Side-chain replacements in a minibinder against ArsN2

A lysine on a strand near the N-terminus is the landmark of this site on ArsN2, an arsenic resistance N-acetyltransferase from Burkholderiaceae. A loop leads into that strand, and a helix lies alongside it. Every structure and every effect on binding described here came from a prediction model, and none was measured.

Target sequence: MTSSPKSSKTTSNMKIRAARSDDLDAIKALLAENGLPVSDITADLLGDFAVAEDAGGSLVGSVGLELHGPDALVRSLAVARTARSAGLGSRLLAQVEQVARTKSVSDLWLLTMTASEFFGRAGYSVVHRSNAPAALRASHQFAELCAATAVCMQKKL

Starting binder, 91 residues: GVSFDEENGILFATDGEDWFVFILDEDPEIKYEMDKSEEEAKEFVEEMAKELKKFPKLKNVTAKEEKPGKFVLTFEYNGKKMTITFEVKNQ

Structure prediction before any mutation:
Amino acid sequence: MTSSPKSSKTTSNMKIRAARSDDLDAIKALLAENGLPVSDITADLLGDFAVAEDAGGSLVGSVGLELHGPDALVRSLAVARTARSAGLGSRLLAQVEQVARTKSVSDLWLLTMTASEFFGRAGYSVVHRSNAPAALRASHQFAELCAATAVCMQKKL
Amino acid sequence: GVSFDEENGILFATDGEDWFVFILDEDPEIKYEMDKSEEEAKEFVEEMAKELKKFPKLKNVTAKEEKPGKFVLTFEYNGKKMTITFEVKNQ
């Protein structure tokens, strides 16, 4: 029995910040722990990533954005098992969407195997992969790294 | 800065380094630690309160320093009381 309703989450929320190049190894480890692709993660890609830190400064969440003009790919949304509390995934997603708005993105796209209900609650709609812009369809995520059976979803900002 | 996505009930704030995201329908009590001086934190919280008062859907916005380095921001949204606590890290 572990029902300790004493919620440590109500004492401190996870801090969210822009990713830095020295987060690279920690981000890769978090993604691998969550079964997400890591082979295309480079320091250059991190320019539009956000991370969450716990009180000790350890990375416990990530989300990334790949910009393609007015379209962007939301990718690499992951939360460490130890930090799976109410709202961290939603807060990371909301923040990266806000970043996308500041960069004049009008449409967000993503691929998901298991989280279509989560993204649906966040306002994403299932669409056919062929509806995605050519630049996104040519990306590593669309072309190579995500299974052909992953669900494509879109949100207009 | 502060922005409010009124359609989805999400507040966004930043102190220039960290981002604070408040999904107002989910958690009525939220606490953040700030890596700032007490003076910097006070200025941030006071400016945030000033900005929140501009949004008609956020009612009874108040901010107070409960003790040195601990700031409590409260308001009402959709009939619910919301509390956001900002506490400066010691050391």
């Amino acid at each position: 029995m572990t029902s300790s309703p004493k919620s440590s989450k109500t004492t401190s929320n996870m801090k969210i910040r822009a990713a830095r190049s020295d987060d690279l190894d920690a981000i890769k480890a978090l993604l691998a722990e969550n079964g997400l692709p890591v082979s295309d993660i480079t320091a250059d890609l991190l320019g539009d990533f956000a991370v969450a830190e716990d009180a000790g400064g350890s990375l416990v969440g990530s989300v990334g954005l790949e910009l393609h003009g007015p379209d962007a790919l939301v990718r690499s949304l992951a939360v460490a098992r130890t930090a799976r509390s109410a709202g961290l995934g939603s807060r990371l997603l909301a923040q990266v969407e806000q970043v996308a708005r500041t960069k004049s993105v009008s449409d967000l796209w993503l691929l998901t195997m298991t989280a279509s209900e989560f993204f649906g609650r966040a306002g994403y709609s299932v669409v056919h992969r062929s509806n995605a812009p050519a630049a996104l369809r040519a990306s590593h995520q669309f072309a190579e790294l995500c299974a052909a059976t992953a669900v494509c979803m879109q949100k207009k900002l | 800065g502060v922005s409010f996505d009124e359609e989805n009930g999400i507040l966004f704030a930043t102190d220039g380094e960290d981002w604070f995201v408040f999904i107002l329908d989910e958690d009525p009590e939220i606490k953040y630690e700030m890596d700032k001086s007490e003076e910097e934190a006070k200025e941030f919280v006071e400016e945030m309160a000033k900005e929140l008062k501009k949004f008609p859907k956020l009612k009874n916005v108040t901010a107070k320093e409960e003790k040195p380095g601990k700031f409590v921001l409260t308001f009402e949204y959709n009939g619910k009381k919301m509390t956001i606590t900002f506490e400066v890290k010691n050391q």

In the starting model, binder Trp19 formed a backbone hydrogen bond with target Ile16 and lay against Ile16, Arg17, Ala18, Ala50, Gln95 and Val99. Binder Ile10, Phe12, Val21 and Ile23 covered the helix, while binder Asp18 formed a salt bridge with that lysine, Lys15. Each candidate was made from the incumbent, the best design up to that point.

Introduced into the starting design, W19L and E26Y produced a large predicted loss in binding. The model could no longer place the binder with confidence. Binder Glu26, in a loop, had only grazed target Gly87, so the likelier cause was on the third strand, where leucine could not span the surface that tryptophan had covered.

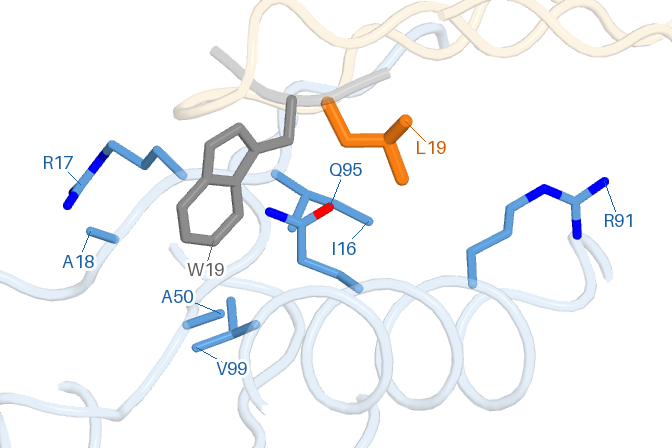
W19L, with the old side chain gray, the new one orange and target residues blue, including Ile16, Arg17, Gln95 and Val99. Each close-up shows one of several predicted models, with close polar atoms joined by dashes; the text follows the consensus of the predictions, so the two can differ.

What F12L and E33Q produced was much weaker predicted binding, again without a reliable placement. Phe12, on the binder's second strand, had rested on target Ala94 and Gln98, whereas Glu33 had hardly reached target Lys15 and Ala55. Losing a flat ring against the helix probably mattered more.

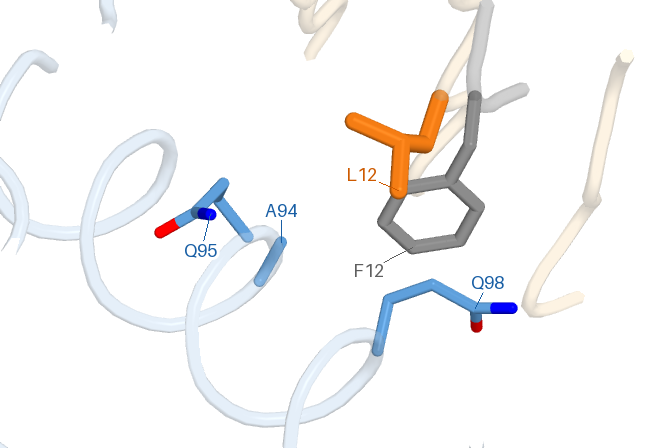
F12L beside target Ala94, Gln95 and Gln98.

Given D18Y and K31Y, the model expected greatly improved binding. In a binder loop, Tyr18 traded the salt bridge for packing against target Lys15, Arg17 and Glu53, plus a hydrogen bond to Glu53. Binder Asp35 took over the pairing with Lys15. On the fourth strand, Tyr31 settled against target Ser12, where lysine had only brushed the loop. Tyrosine can lie along the carbon stems of charged side chains while offering a hydroxyl, which may explain its fit at 18. Both replacements were carried forward.

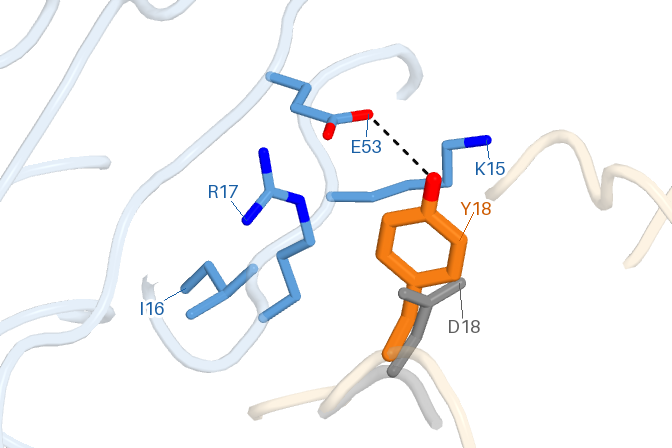
D18Y beside target Lys15, Ile16, Arg17 and Glu53.

Once E29R and Q91F were introduced, the binder was predicted to be neither appreciably tighter nor weaker. Neither position had held a steady contact. Afterwards, binder Arg29 merely skimmed target Thr10 and Thr11, and the binder's terminal Phe91 found no lasting partner. The incumbent stayed.

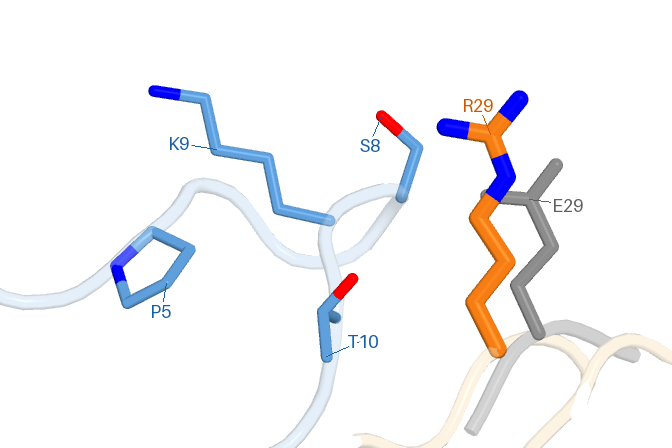
E29R beside target Pro5, Ser8, Lys9 and Thr10.

Introduced into the incumbent, W19M and Y32S produced a loss in modelled binding. Met19 kept the backbone bond to target Ile16 but packed only against Gln95, giving up Ile16, Arg17 and Ala18. Ser32 gained a hydrogen bond to target Asn13 in place of tyrosine's glancing contacts. Binder Tyr18, Val21 and Tyr31 also lost some packing, suggesting that the smaller side chains loosened the wider interface.

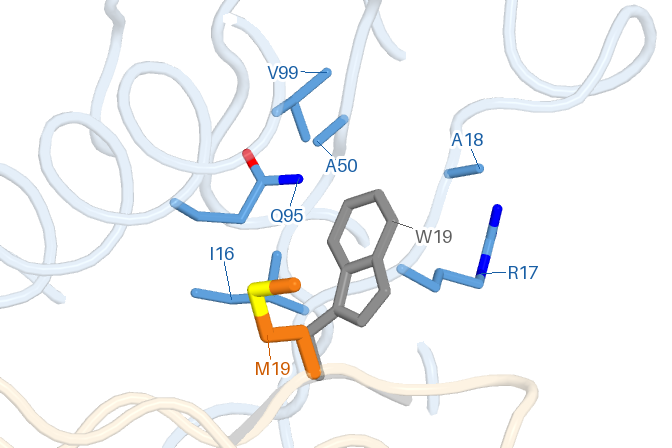
W19M among target Ile16, Arg17, Ala18, Ala50, Gln95 and Val99.

What Y32K and E87D produced was far weaker computed binding, with no dependable docking. Binder Glu87 had made no steady contact, and Tyr32, on the fourth strand, had only lightly touched target Ser12, Met14 and Arg91. Those contacts hardly explain such a drop, although a new positive charge near Arg91 may have contributed.

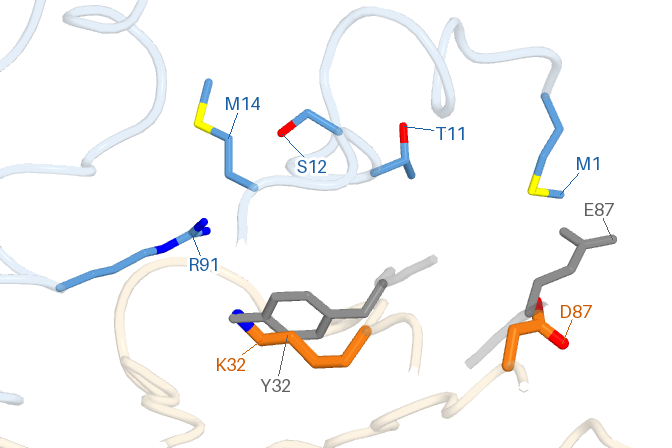
Y32K and E87D, with target residues including Ser12, Met14 and Arg91.

Given I23L and I30S, the model expected improved binding. On the third strand, Leu23 leaned on target Arg91, where isoleucine had leaned on Ser90. Ser30 just reached target Asn13 from a position with no steady contact before, and binder Glu33 gained packing and a backbone hydrogen bond with target Ser12. Either replacement might have let the sheet sit more snugly, and both entered the incumbent.

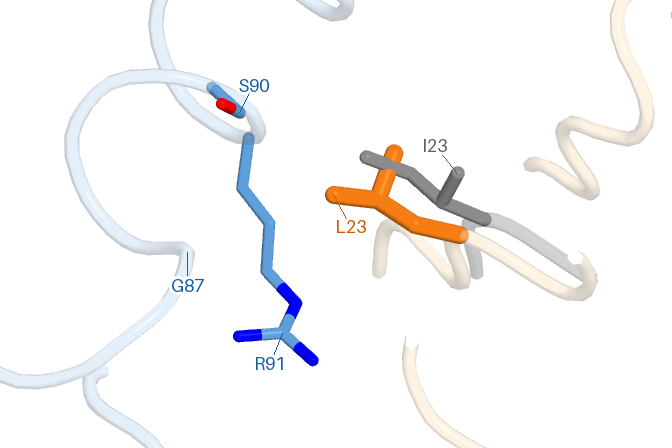
I23L beside target Gly87, Ser90 and Arg91.

Once D5L and Y32R were introduced, the design became a much weaker binder in the prediction, and its position was uncertain. Asp5, on the first strand, had been in marginal contact with target Arg101, while Tyr32 by then packed against target Asn13 and Lys15. As with Y32K, a cation at 32 plausibly clashed with its basic surroundings, though removing the aspartate could also have hurt.

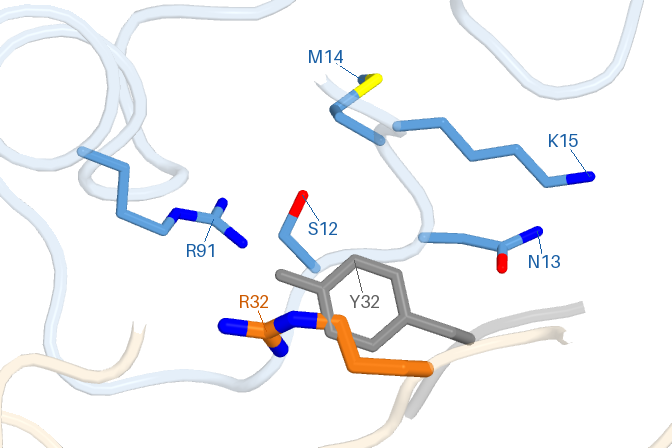
Y32R beside target Ser12, Asn13, Met14, Lys15 and Arg91.

Introduced into the incumbent, E17L and V21T produced a predicted loss in binding. Binder loop position 17 stayed at the fringe, near target Arg17. Thr21, on the third strand, still lay against target Arg91 but exchanged valine's packing on Gln95 for a hydrogen bond. That bond may not have repaid the cost of taking a hydroxyl out of water.

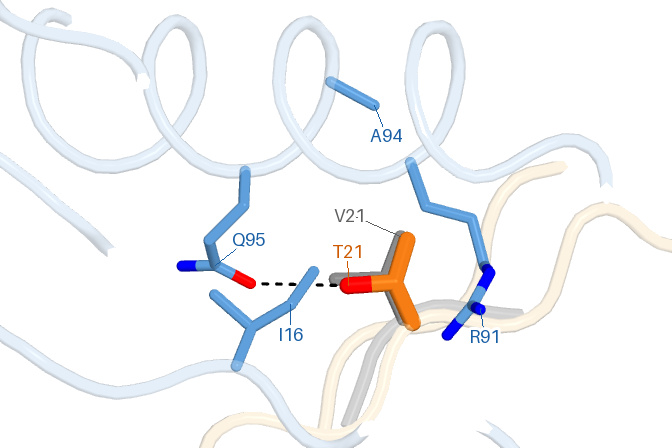
V21T beside target Ile16, Arg91, Ala94 and Gln95.

What F20V and Y31A produced was far weaker predicted binding, and no trustworthy complex emerged. Binder Phe20 had rested on target Lys15, and Tyr31 had covered target Thr10, Thr11 and Ser12 while its backbone paired with Asn13. Alanine can make the same backbone bonds, so lost side-chain surface, at either position or both, was the probable cause.

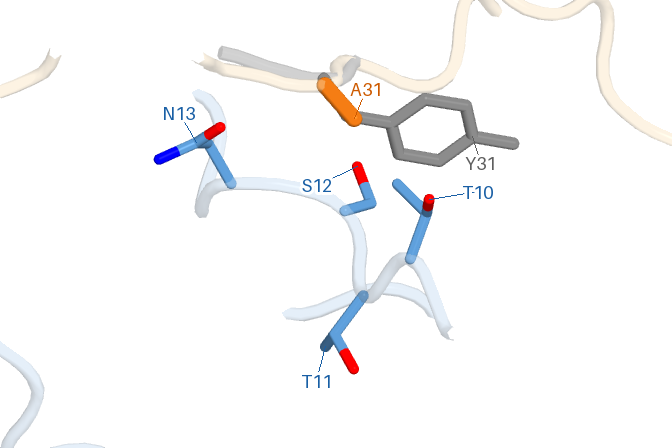
Y31A laid onto the incumbent's pose, beside target Thr10, Thr11, Ser12 and Asn13.

Given V21E and S30Q, the model expected sharply diminished binding and settled on no convincing arrangement. Binder Ser30 had scarcely met target Asn13, but Val21 had sat against Arg91 and Gln95. Together with the threonine result, this suggested that position 21 prefers a compact nonpolar group, even with an arginine nearby.

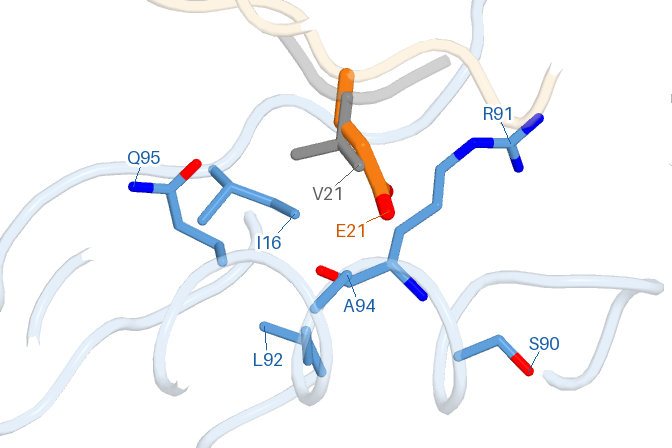
V21E laid onto the incumbent's pose, with target residues including Ile16, Arg91 and Gln95.

Once F12Y and E17K were introduced, modelled binding was about the same, and neither was kept. Tyr12 preserved the packing on target Ala94 and Gln98, though not Gln95, and hydrogen bonded to the Ala94 backbone. Binder Lys17 remained peripheral, and Tyr18 lost its packing on target Glu53. Small gains and losses may have cancelled.

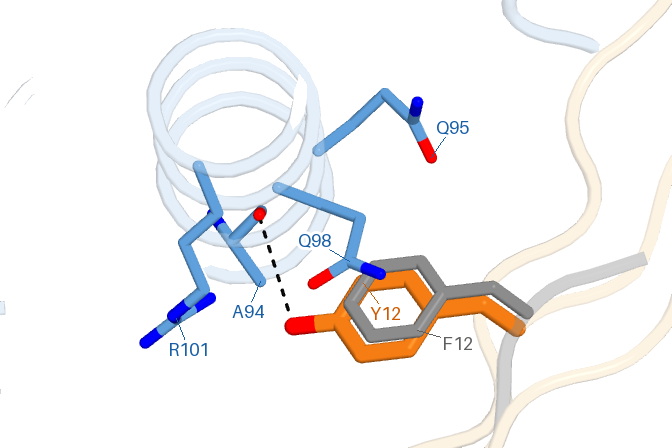
F12Y beside target Ala94, Gln95, Gln98 and Arg101.

Introduced into the incumbent, F12I and Y18D produced a loss in computed binding. Ile12 reached target Ala94 and Gln98 but not Gln95. Asp18 restored its salt bridge to target Lys15 while surrendering Arg17 and Glu53. Hydrogen bonds shifted elsewhere too, with target Gln98 switching from binder Ser3 to Trp19. The result fitted a preference for rings at 12 and 18 without separating their effects.

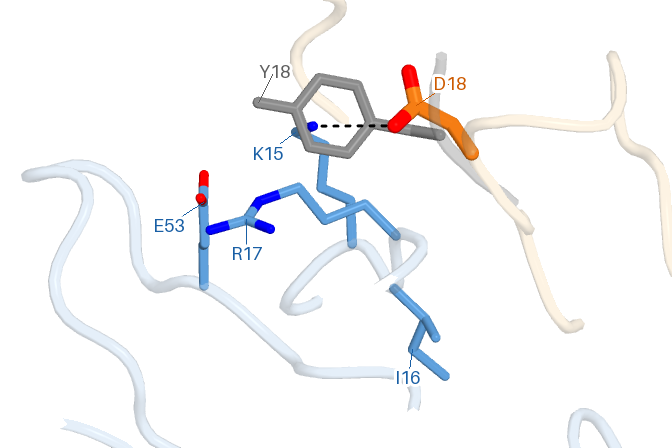
Y18D beside target Lys15, Ile16, Arg17 and Glu53.

What Y31F and E33F produced was essentially unaltered predicted binding, so the incumbent stood. Phe31 lost target Thr10 but kept Thr11, Ser12 and the backbone bonds to Asn13, implying that the hydroxyl was dispensable. Phe33, like glutamate, packed against target Ser12 and made a backbone bond to Lys15, though the bond to Ser12 disappeared.

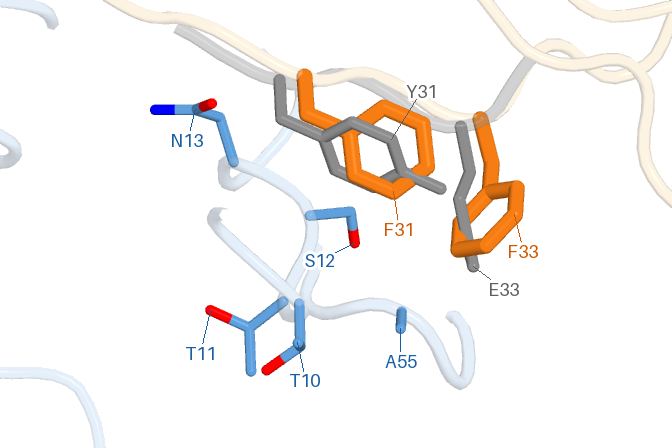
Y31F and E33F beside target Thr10, Thr11, Ser12, Asn13 and Ala55.

Given D27L and E33K, the model expected little change in binding, and neither was retained. Leu27 gave a previously unengaged binder loop position a contact with target Ala86. Lys33 only brushed target Ser12 and Lys15, losing the packing and backbone bonds seen with glutamate, so one change may have offset the other.

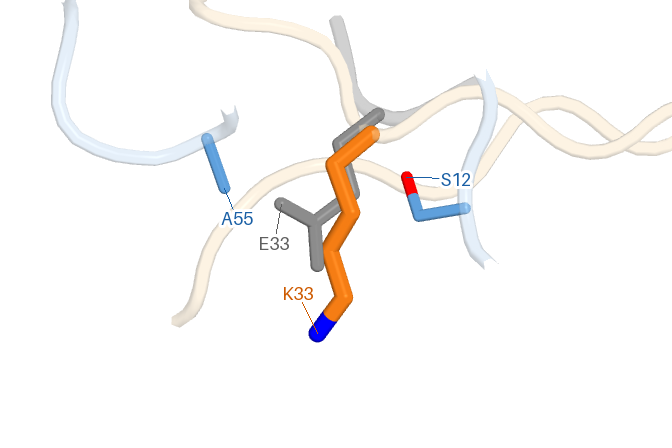
E33K beside target Ser12 and Ala55.

The best design overall carried D18Y, I23L, I30S and K31Y. It had a confidently modelled interface and was predicted to bind far better than the start.

Final sequence: GVSFDEENGILFATDGEYWFVFLLDEDPESYYEMDKSEEEAKEFVEEMAKELKKFPKLKNVTAKEEKPGKFVLTFEYNGKKMTITFEVKNQ

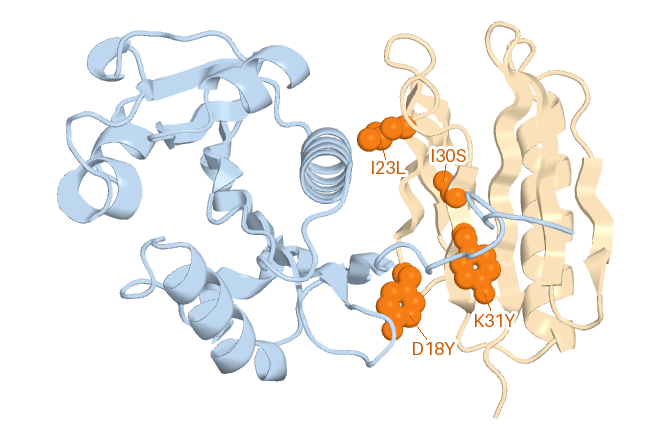
The whole final complex, with the target pale blue, the binder pale orange and side chains that differ from the start as orange spheres.

Because replacements came in pairs, the preferences of single positions are inferences. The predictions favored a binder sheet rich in aromatic side chains: tryptophan at 19 to span the target's strand and helix, tyrosine at 18 against target Lys15, Arg17 and Glu53, and phenylalanine or tyrosine at both 12, on the helix, and 31, along the N-terminal loop. They also favored nonpolar Val21 and Leu23 against target Arg91, the leucine accompanied by Ser30, and keeping binder Phe20, Tyr32 and Asp35 around target Lys15. Binder positions 27, 29, 33 and 91 looked more permissive. The things to avoid, by these predictions, were smaller nonaromatic side chains in place of the interface rings, a polar or charged group at 21, and a positive charge at 32.